Nanobody recognition of a T9SS type A sorting domain

A phenylalanine on a beta strand, with lysines nearby and a leucine-bearing loop just beyond it, distinguished this site on a T9SS type A sorting domain-containing protein from Bacteroidales. The binder was a nanobody, numbered here sequentially along its chain and not by an antibody scheme. Every structure, and every gain, loss or lack of effect, was a computational estimate and not a measurement.

Target sequence: MKHILLTSALSLIALLSSASTTGVPESGWESVKSDVQDTRMVVKEPEIEIRTAPLLIVVSTSQQVRIKIFSILGRLVSDATLQPGTSRLSLDSHGVYIVKAGTLTCKVAI

Starting nanobody: QVQLVESGGGLVQPGRSLRLSCAASGYIDDDDMMAWYRQAPGKQRELVASIIPGLPPEYADSVKGRFTISRDNGKNTVYLQMNSLKPEDTAVYYCNVNGDEYWGQGTQVTVSS

The target presented Arg66, Lys68, Phe70, Ile98, Lys100, Thr105 and Lys107 on strands, and Leu73, Gly74, Arg75 and Leu76 in a loop. All swaps were in the binder, and each candidate was made from and compared with the running best, initially the starting nanobody.

Candidate 1 combined p.Leu55Glu and p.Asn98Leu. Leu55, in CDR2, had rested against the target's Ile98, Thr105 and Lys107, while Asn98, in CDR3, had touched Phe70 and shared a backbone hydrogen bond with Leu76. With these swaps, the binder was predicted to bind less avidly. No reliable pose emerged. A carboxylate beside the target's Ile98 might have been costly, but the swaps could not be judged separately.

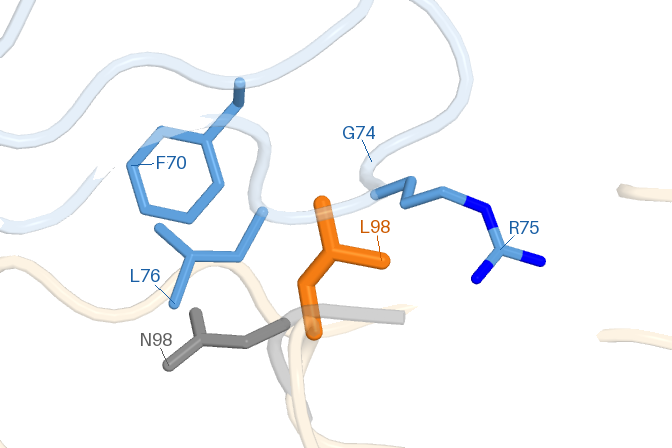
The swap p.Asn98Leu, laid onto the earlier pose near the target's Phe70 and Leu76, with the old side chain gray, the new one orange and target residues blue. Dashes in these pictures mark polar contacts in a single prediction; the text goes by what most predictions agree on, which may be fewer bonds.

Candidate 2 paired p.Asn98His, at that same CDR3 position, with p.Gly99Lys. Gly99 had made a backbone hydrogen bond with the target's Gly74. Adding the pair was expected to make binding little different. His98 kept contact with Leu76 and Lys99 found no steady partner, suggesting that the original backbone bonds were dispensable.

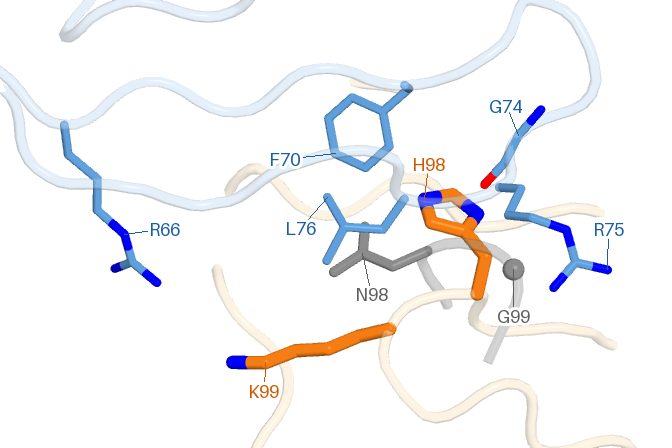
The swaps p.Asn98His and p.Gly99Lys near the target's Phe70, Gly74, Arg75 and Leu76.

Candidate 3 joined p.Met33Trp to p.Asn98Gly, which removed the side chain beside the target's Leu76. Met33, in CDR1, had lain against the target's Phe70 and Gly74. The pair was judged likely to be highly detrimental to binding. The complex could not be modelled with confidence; the indole may have been too bulky, or the glycine may have loosened CDR3.

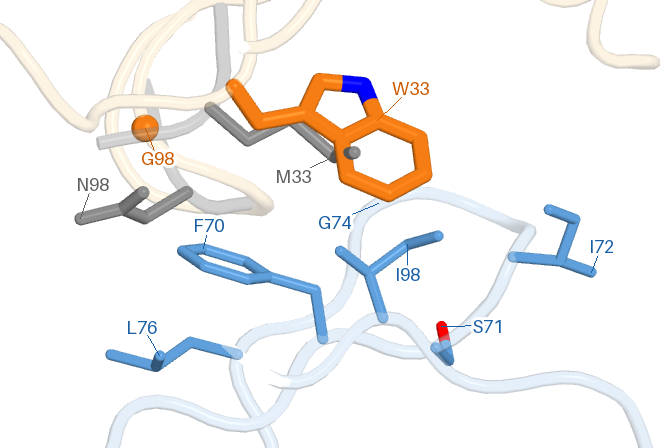
The swaps p.Met33Trp and p.Asn98Gly near the target's Phe70, Gly74 and Leu76.

Candidate 4 carried p.Leu55Lys alone, replacing the leucine on the target's Ile98, Thr105 and Lys107. This sequence was computed to bind far more loosely. Its placement was uncertain, plausibly because a nonpolar contact had given way to a positive charge beside the target's Lys107.

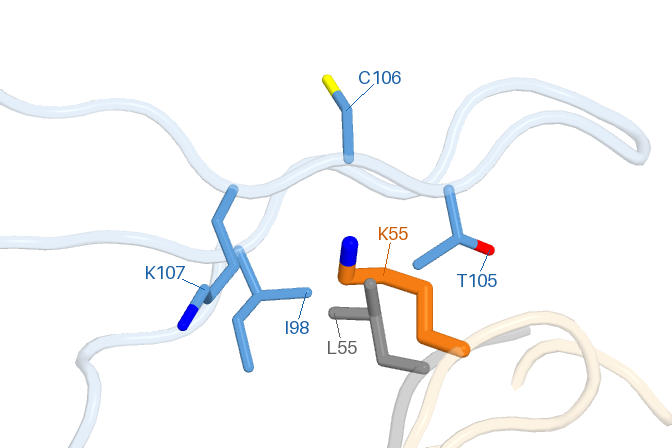
The swap p.Leu55Lys near the target's Ile98, Thr105 and Lys107.

Candidate 5 introduced p.Asp31Glu in CDR1, where the aspartate had touched the target's Lys68 and Lys100. Grafting it onto the running best loosened the predicted grip, and no dependable pose was found. Since the charge was retained, side-chain length probably mattered.

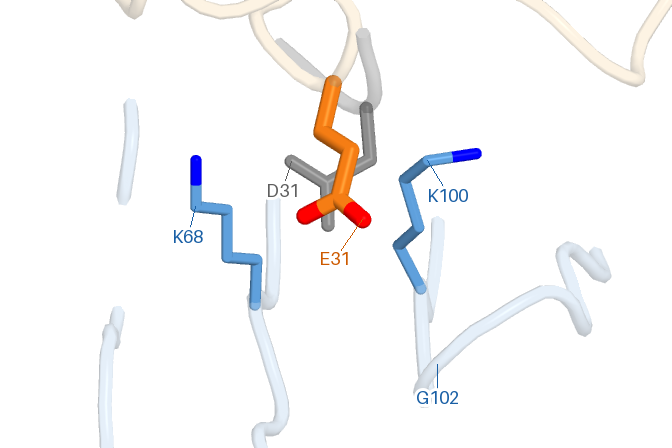
The swap p.Asp31Glu near the target's Lys68 and Lys100.

Candidate 6 made p.Ile52Met and p.Leu55Ile. These CDR2 residues had shared the target's Ile98, with Ile52 also reaching Phe70 and Lys100. When both swaps were made, predicted binding went down. The binding geometry was unresolved, although both replacements were hydrophobic, hinting that shape counted at one position or both.

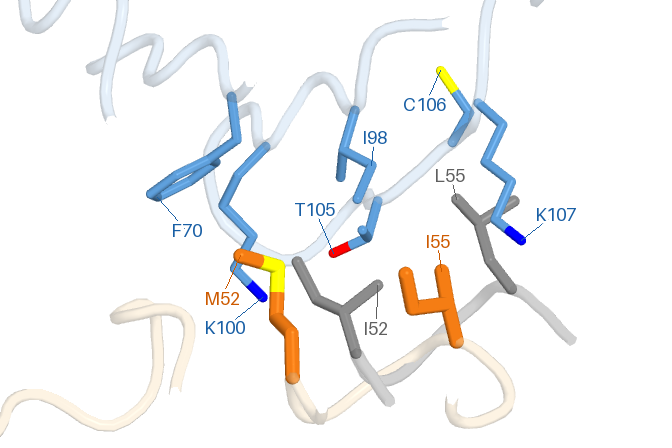
The swaps p.Ile52Met and p.Leu55Ile near the target's Phe70, Ile98, Lys100 and Lys107.

Candidate 7 combined p.Asp32Ile and p.Met33Tyr. Asp32 had formed a salt bridge with the target's Lys68, next to the methionine's contact with Phe70. With these swaps, the modelled binder bound far less avidly. It had no convincing pose, and either the lost charge or the larger ring could have been responsible.

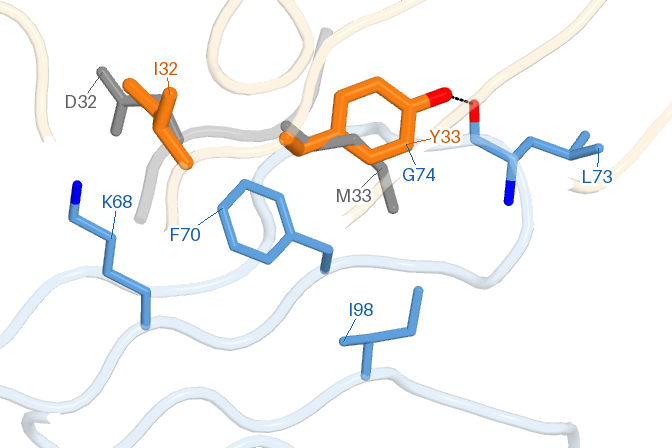
The swaps p.Asp32Ile and p.Met33Tyr near the target's Lys68, Phe70 and Gly74.

Candidate 8 carried p.Pro53Ser in CDR2, where the proline's backbone had hydrogen-bonded to the target's Thr105. Adding it was expected to make binding tighter, and it entered the running best. Ser53 kept that bond and added backbone and side-chain hydrogen bonds with the target's Lys100. A small hydroxyl-bearing residue, with a backbone freed from the proline ring, apparently suited this polar spot.

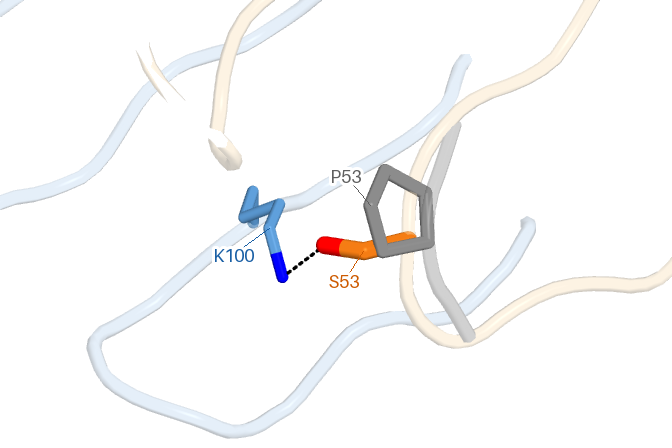
The swap p.Pro53Ser near the target's Lys100.

Candidate 9 replaced two glycines through p.Gly54Lys and p.Gly99Ala. Gly54, in CDR2, had only grazed the target's Thr105, and Gly99 had bonded to the Gly74 backbone. The pair was deemed likely to harm binding severely. No trustworthy pose resulted. The lysine might have strained CDR2 or repelled the target's lysines, but the alanine could not be excluded.

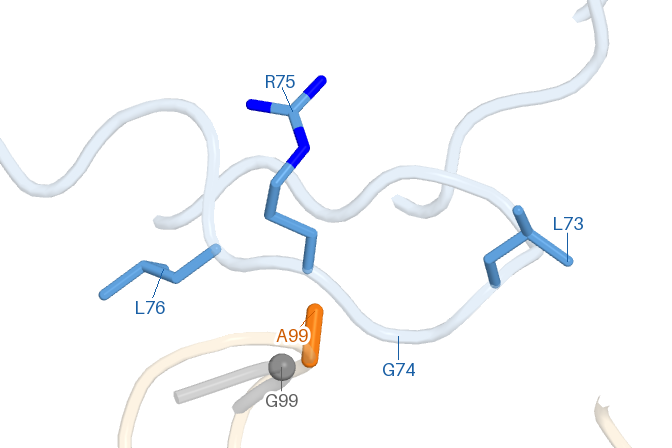
The swap p.Gly99Ala, laid onto the earlier pose near the target's Leu73, Gly74 and Arg75.

Candidate 10 changed only the glycine bonded to the target's Gly74, with p.Gly99Asn. This sequence was computed to bind more loosely. Asn99 preserved the backbone bond and added contact with Arg75, so the contacts did not explain the decline.

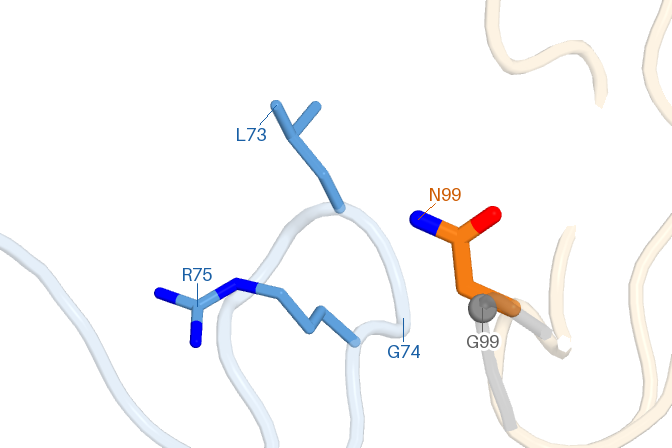
The swap p.Gly99Asn near the target's Leu73, Gly74 and Arg75.

Candidate 11 paired p.Met33His with p.Glu101Arg. In the running best, Met33 had touched the target's Phe70, Gly74 and Ile98, whereas Glu101, in CDR3, had no lasting contact. Grafting the pair improved the predicted grip, and both swaps were carried forward. His33 stayed against Phe70 and Gly74, and Arg101 made no steady contact either. A compact ring may have fitted where the larger tryptophan and tyrosine did not, but neither swap could be credited alone.

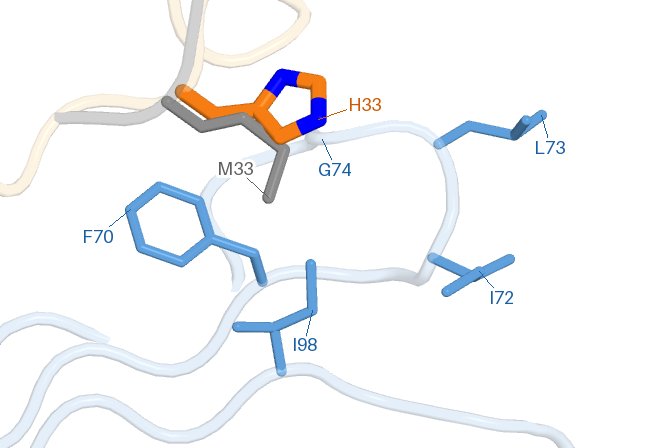
The swap p.Met33His near the target's Phe70, Gly74 and Ile98.

Candidate 12 made p.His33Gln, against the target's Phe70 and Gly74, and p.Leu55Val, against its Ile98, Thr105 and Lys107. With both in place, predicted binding fell. Gln33 retained the histidine's partners, but Val55 no longer reached Thr105. Hydrogen bonds from the binder's Tyr37, Ser53 and Gly99 to the target's Leu73, Thr105 and Gly74, respectively, also vanished, suggesting that the binder had shifted.

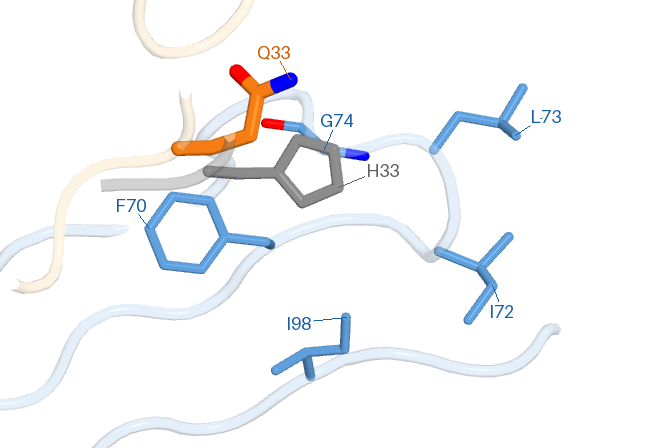
The swap p.His33Gln near the target's Phe70 and Gly74.

Candidate 13 introduced p.Gly99Gln, again at the backbone bond to the target's Gly74. With this swap, the binder was predicted to bind far more avidly, and it became the running best. Gln99 lay along Leu73, Gly74 and Arg75, and the binder's Asp100 gained contact with Arg75, although the hydrogen bonds from position 99 and framework Tyr37 were lost. Glutamine perhaps offered the reach that alanine and asparagine lacked, without placing lysine's charge beside Arg75.

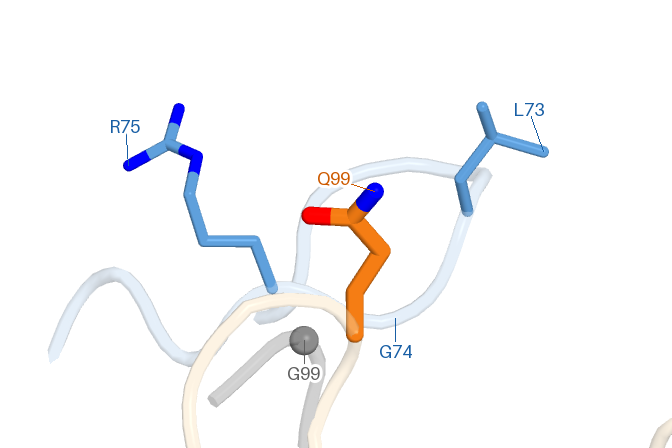
The swap p.Gly99Gln near the target's Leu73, Gly74 and Arg75.

Candidate 14 combined p.Ile52Leu and p.Glu58Trp in CDR2. Ile52 had touched the target's Phe70, Ile98 and Lys100, and Glu58 had formed a salt bridge with Lys107. Adding the pair was expected to leave binding about the same, and it was not kept. Leu52 reproduced the isoleucine's contacts, while Trp58 had no stable partner. The salt bridge thus seemed expendable, unless the leucine compensated for it.

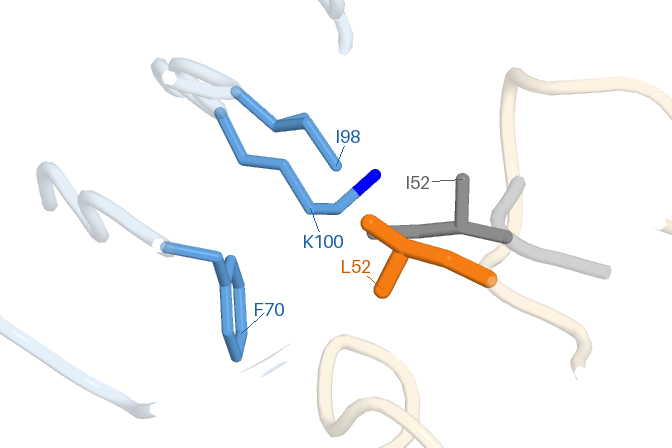
The swap p.Ile52Leu near the target's Phe70, Ile98 and Lys100.

Candidate 15 joined p.Leu55Thr, on the patch around the target's Ile98, to p.Asp100Tyr, where the aspartate had touched Arg75. The pair was judged likely to be very damaging to binding. Thr55 reached only Lys107 and Tyr100 held no steady contact. Together these losses probably outweighed a new hydrogen bond from Gln99 to the Arg75 backbone.

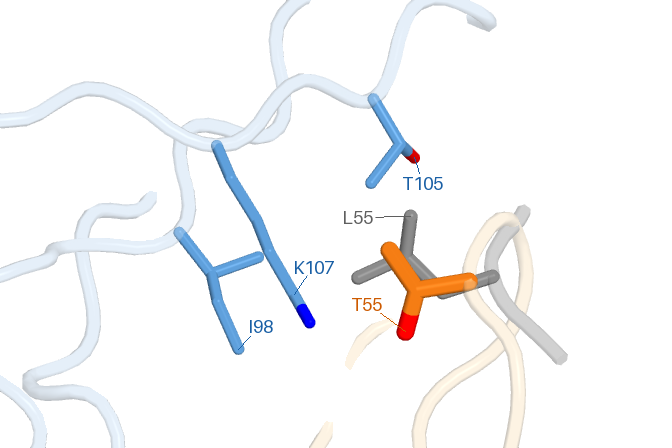
The swap p.Leu55Thr near the target's Ile98, Thr105 and Lys107.

Candidate 16 carried p.Asp32Trp and p.Asp100Gln, replacing the acidic partners of the target's Lys68 and Arg75. This sequence was computed to bind much more loosely. Trp32 merely brushed Phe70, and Gln100 engaged nothing consistently. The binder's Asp29, His33 and Asn98 also lost Arg66, Phe70 and Leu76, respectively. Lost charge complementarity, added bulk or both may have unseated the interface.

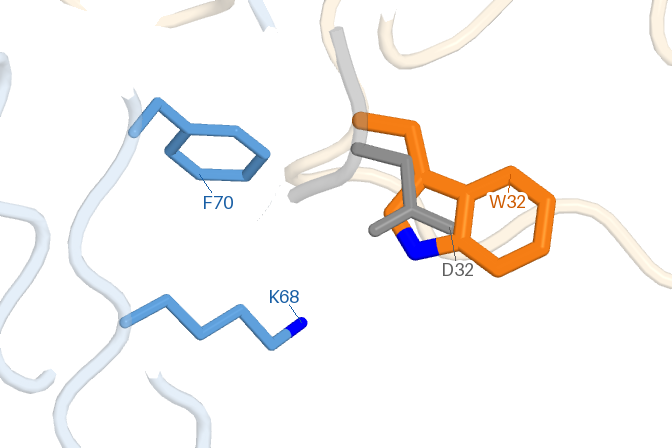
The swap p.Asp32Trp near the target's Lys68 and Phe70.

Candidate 17 took p.Asn98Leu alone, the asparagine by then touching only the target's Leu76. Grafting it left the predicted grip essentially unchanged, and it was set aside. Leu98 contacted Phe70 instead, an apparently even exchange. This pointed to Glu55 as the liability in candidate 1, although the background had since changed.

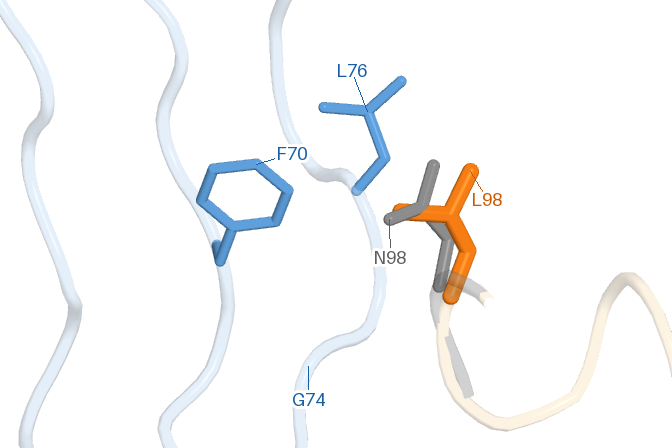
The swap p.Asn98Leu near the target's Phe70, Gly74 and Leu76.

Candidate 18 made p.Asp29Asn in CDR1, where the aspartate had formed salt bridges with the target's Arg66 and Lys68. When this swap was made, predicted binding went down. Asn29 only skimmed both residues. Because the two side chains were nearly alike in size, the missing charge was the likely cause.

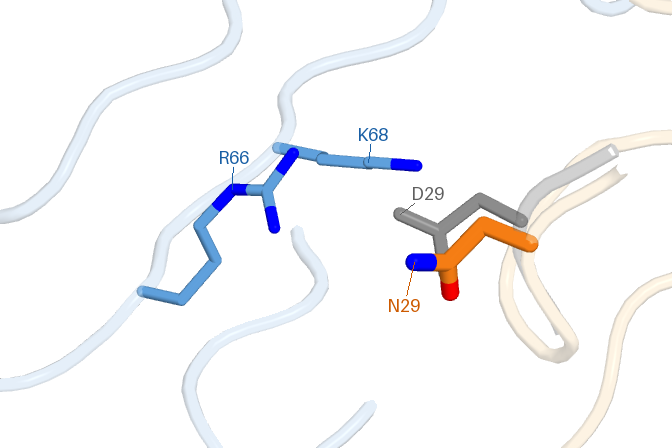
The swap p.Asp29Asn near the target's Arg66 and Lys68.

Candidate 19 introduced p.Gly54Phe, where the glycine had scarcely met the target's Thr105. With it, the modelled binder bound far less avidly and could not be placed with any certainty. As with the earlier lysine, there may have been no room for a large side chain, or the loop may have needed glycine's backbone freedom.

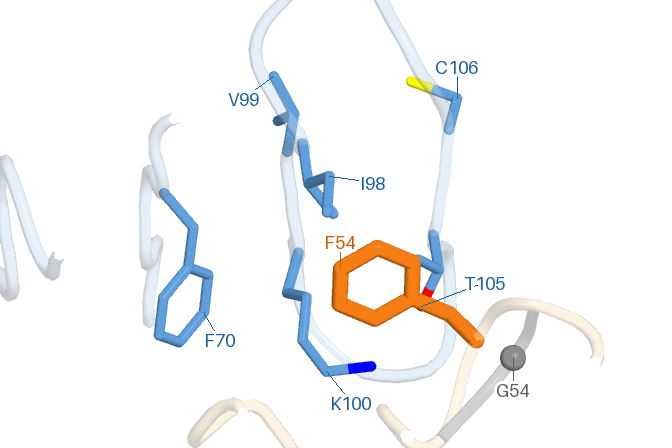
The swap p.Gly54Phe, laid onto the earlier pose near the target's Ile98, Lys100 and Thr105.

The overall best was candidate 13, which carried p.Met33His, p.Pro53Ser, p.Gly99Gln and p.Glu101Arg. Its interface was modelled with confidence, and it was predicted to bind far better than the starting nanobody.

Final nanobody: QVQLVESGGGLVQPGRSLRLSCAASGYIDDDDHMAWYRQAPGKQRELVASIISGLPPEYADSVKGRFTISRDNGKNTVYLQMNSLKPEDTAVYYCNVNQDRYWGQGTQVTVSS

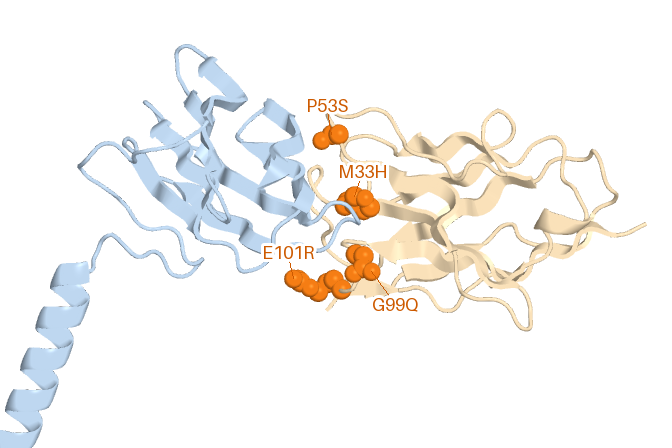
The whole final complex, with the target pale blue, the binder pale orange and the side chains that differ from the start as orange spheres.

The predictions favored a binder that met the target's basic residues with acids and covered its hydrophobic center closely. In CDR1, that meant aspartates at 29, 31 and 32, bridging to the target's Arg66, Lys68 and Lys100, and a moderate-sized residue such as histidine at 33 against Phe70. In CDR2, they favored isoleucine or perhaps leucine at 52 and leucine at 55 over the target's Ile98, with a hydrogen-bonding serine at 53 and glycine at 54. In CDR3, they favored glutamine at 99 along the target's loop and aspartate at 100 beside its Arg75. Binder positions 58 and 98 appeared more forgiving.

The single swaps argued against neutralizing the binder's Asp29, lengthening Asp31, or placing phenylalanine at 54, lysine at 55 or asparagine at 99. Less decisively, the paired swaps argued against large aromatics at 33, acidic or beta-branched residues at 55, and removing the acids at 32 and 100.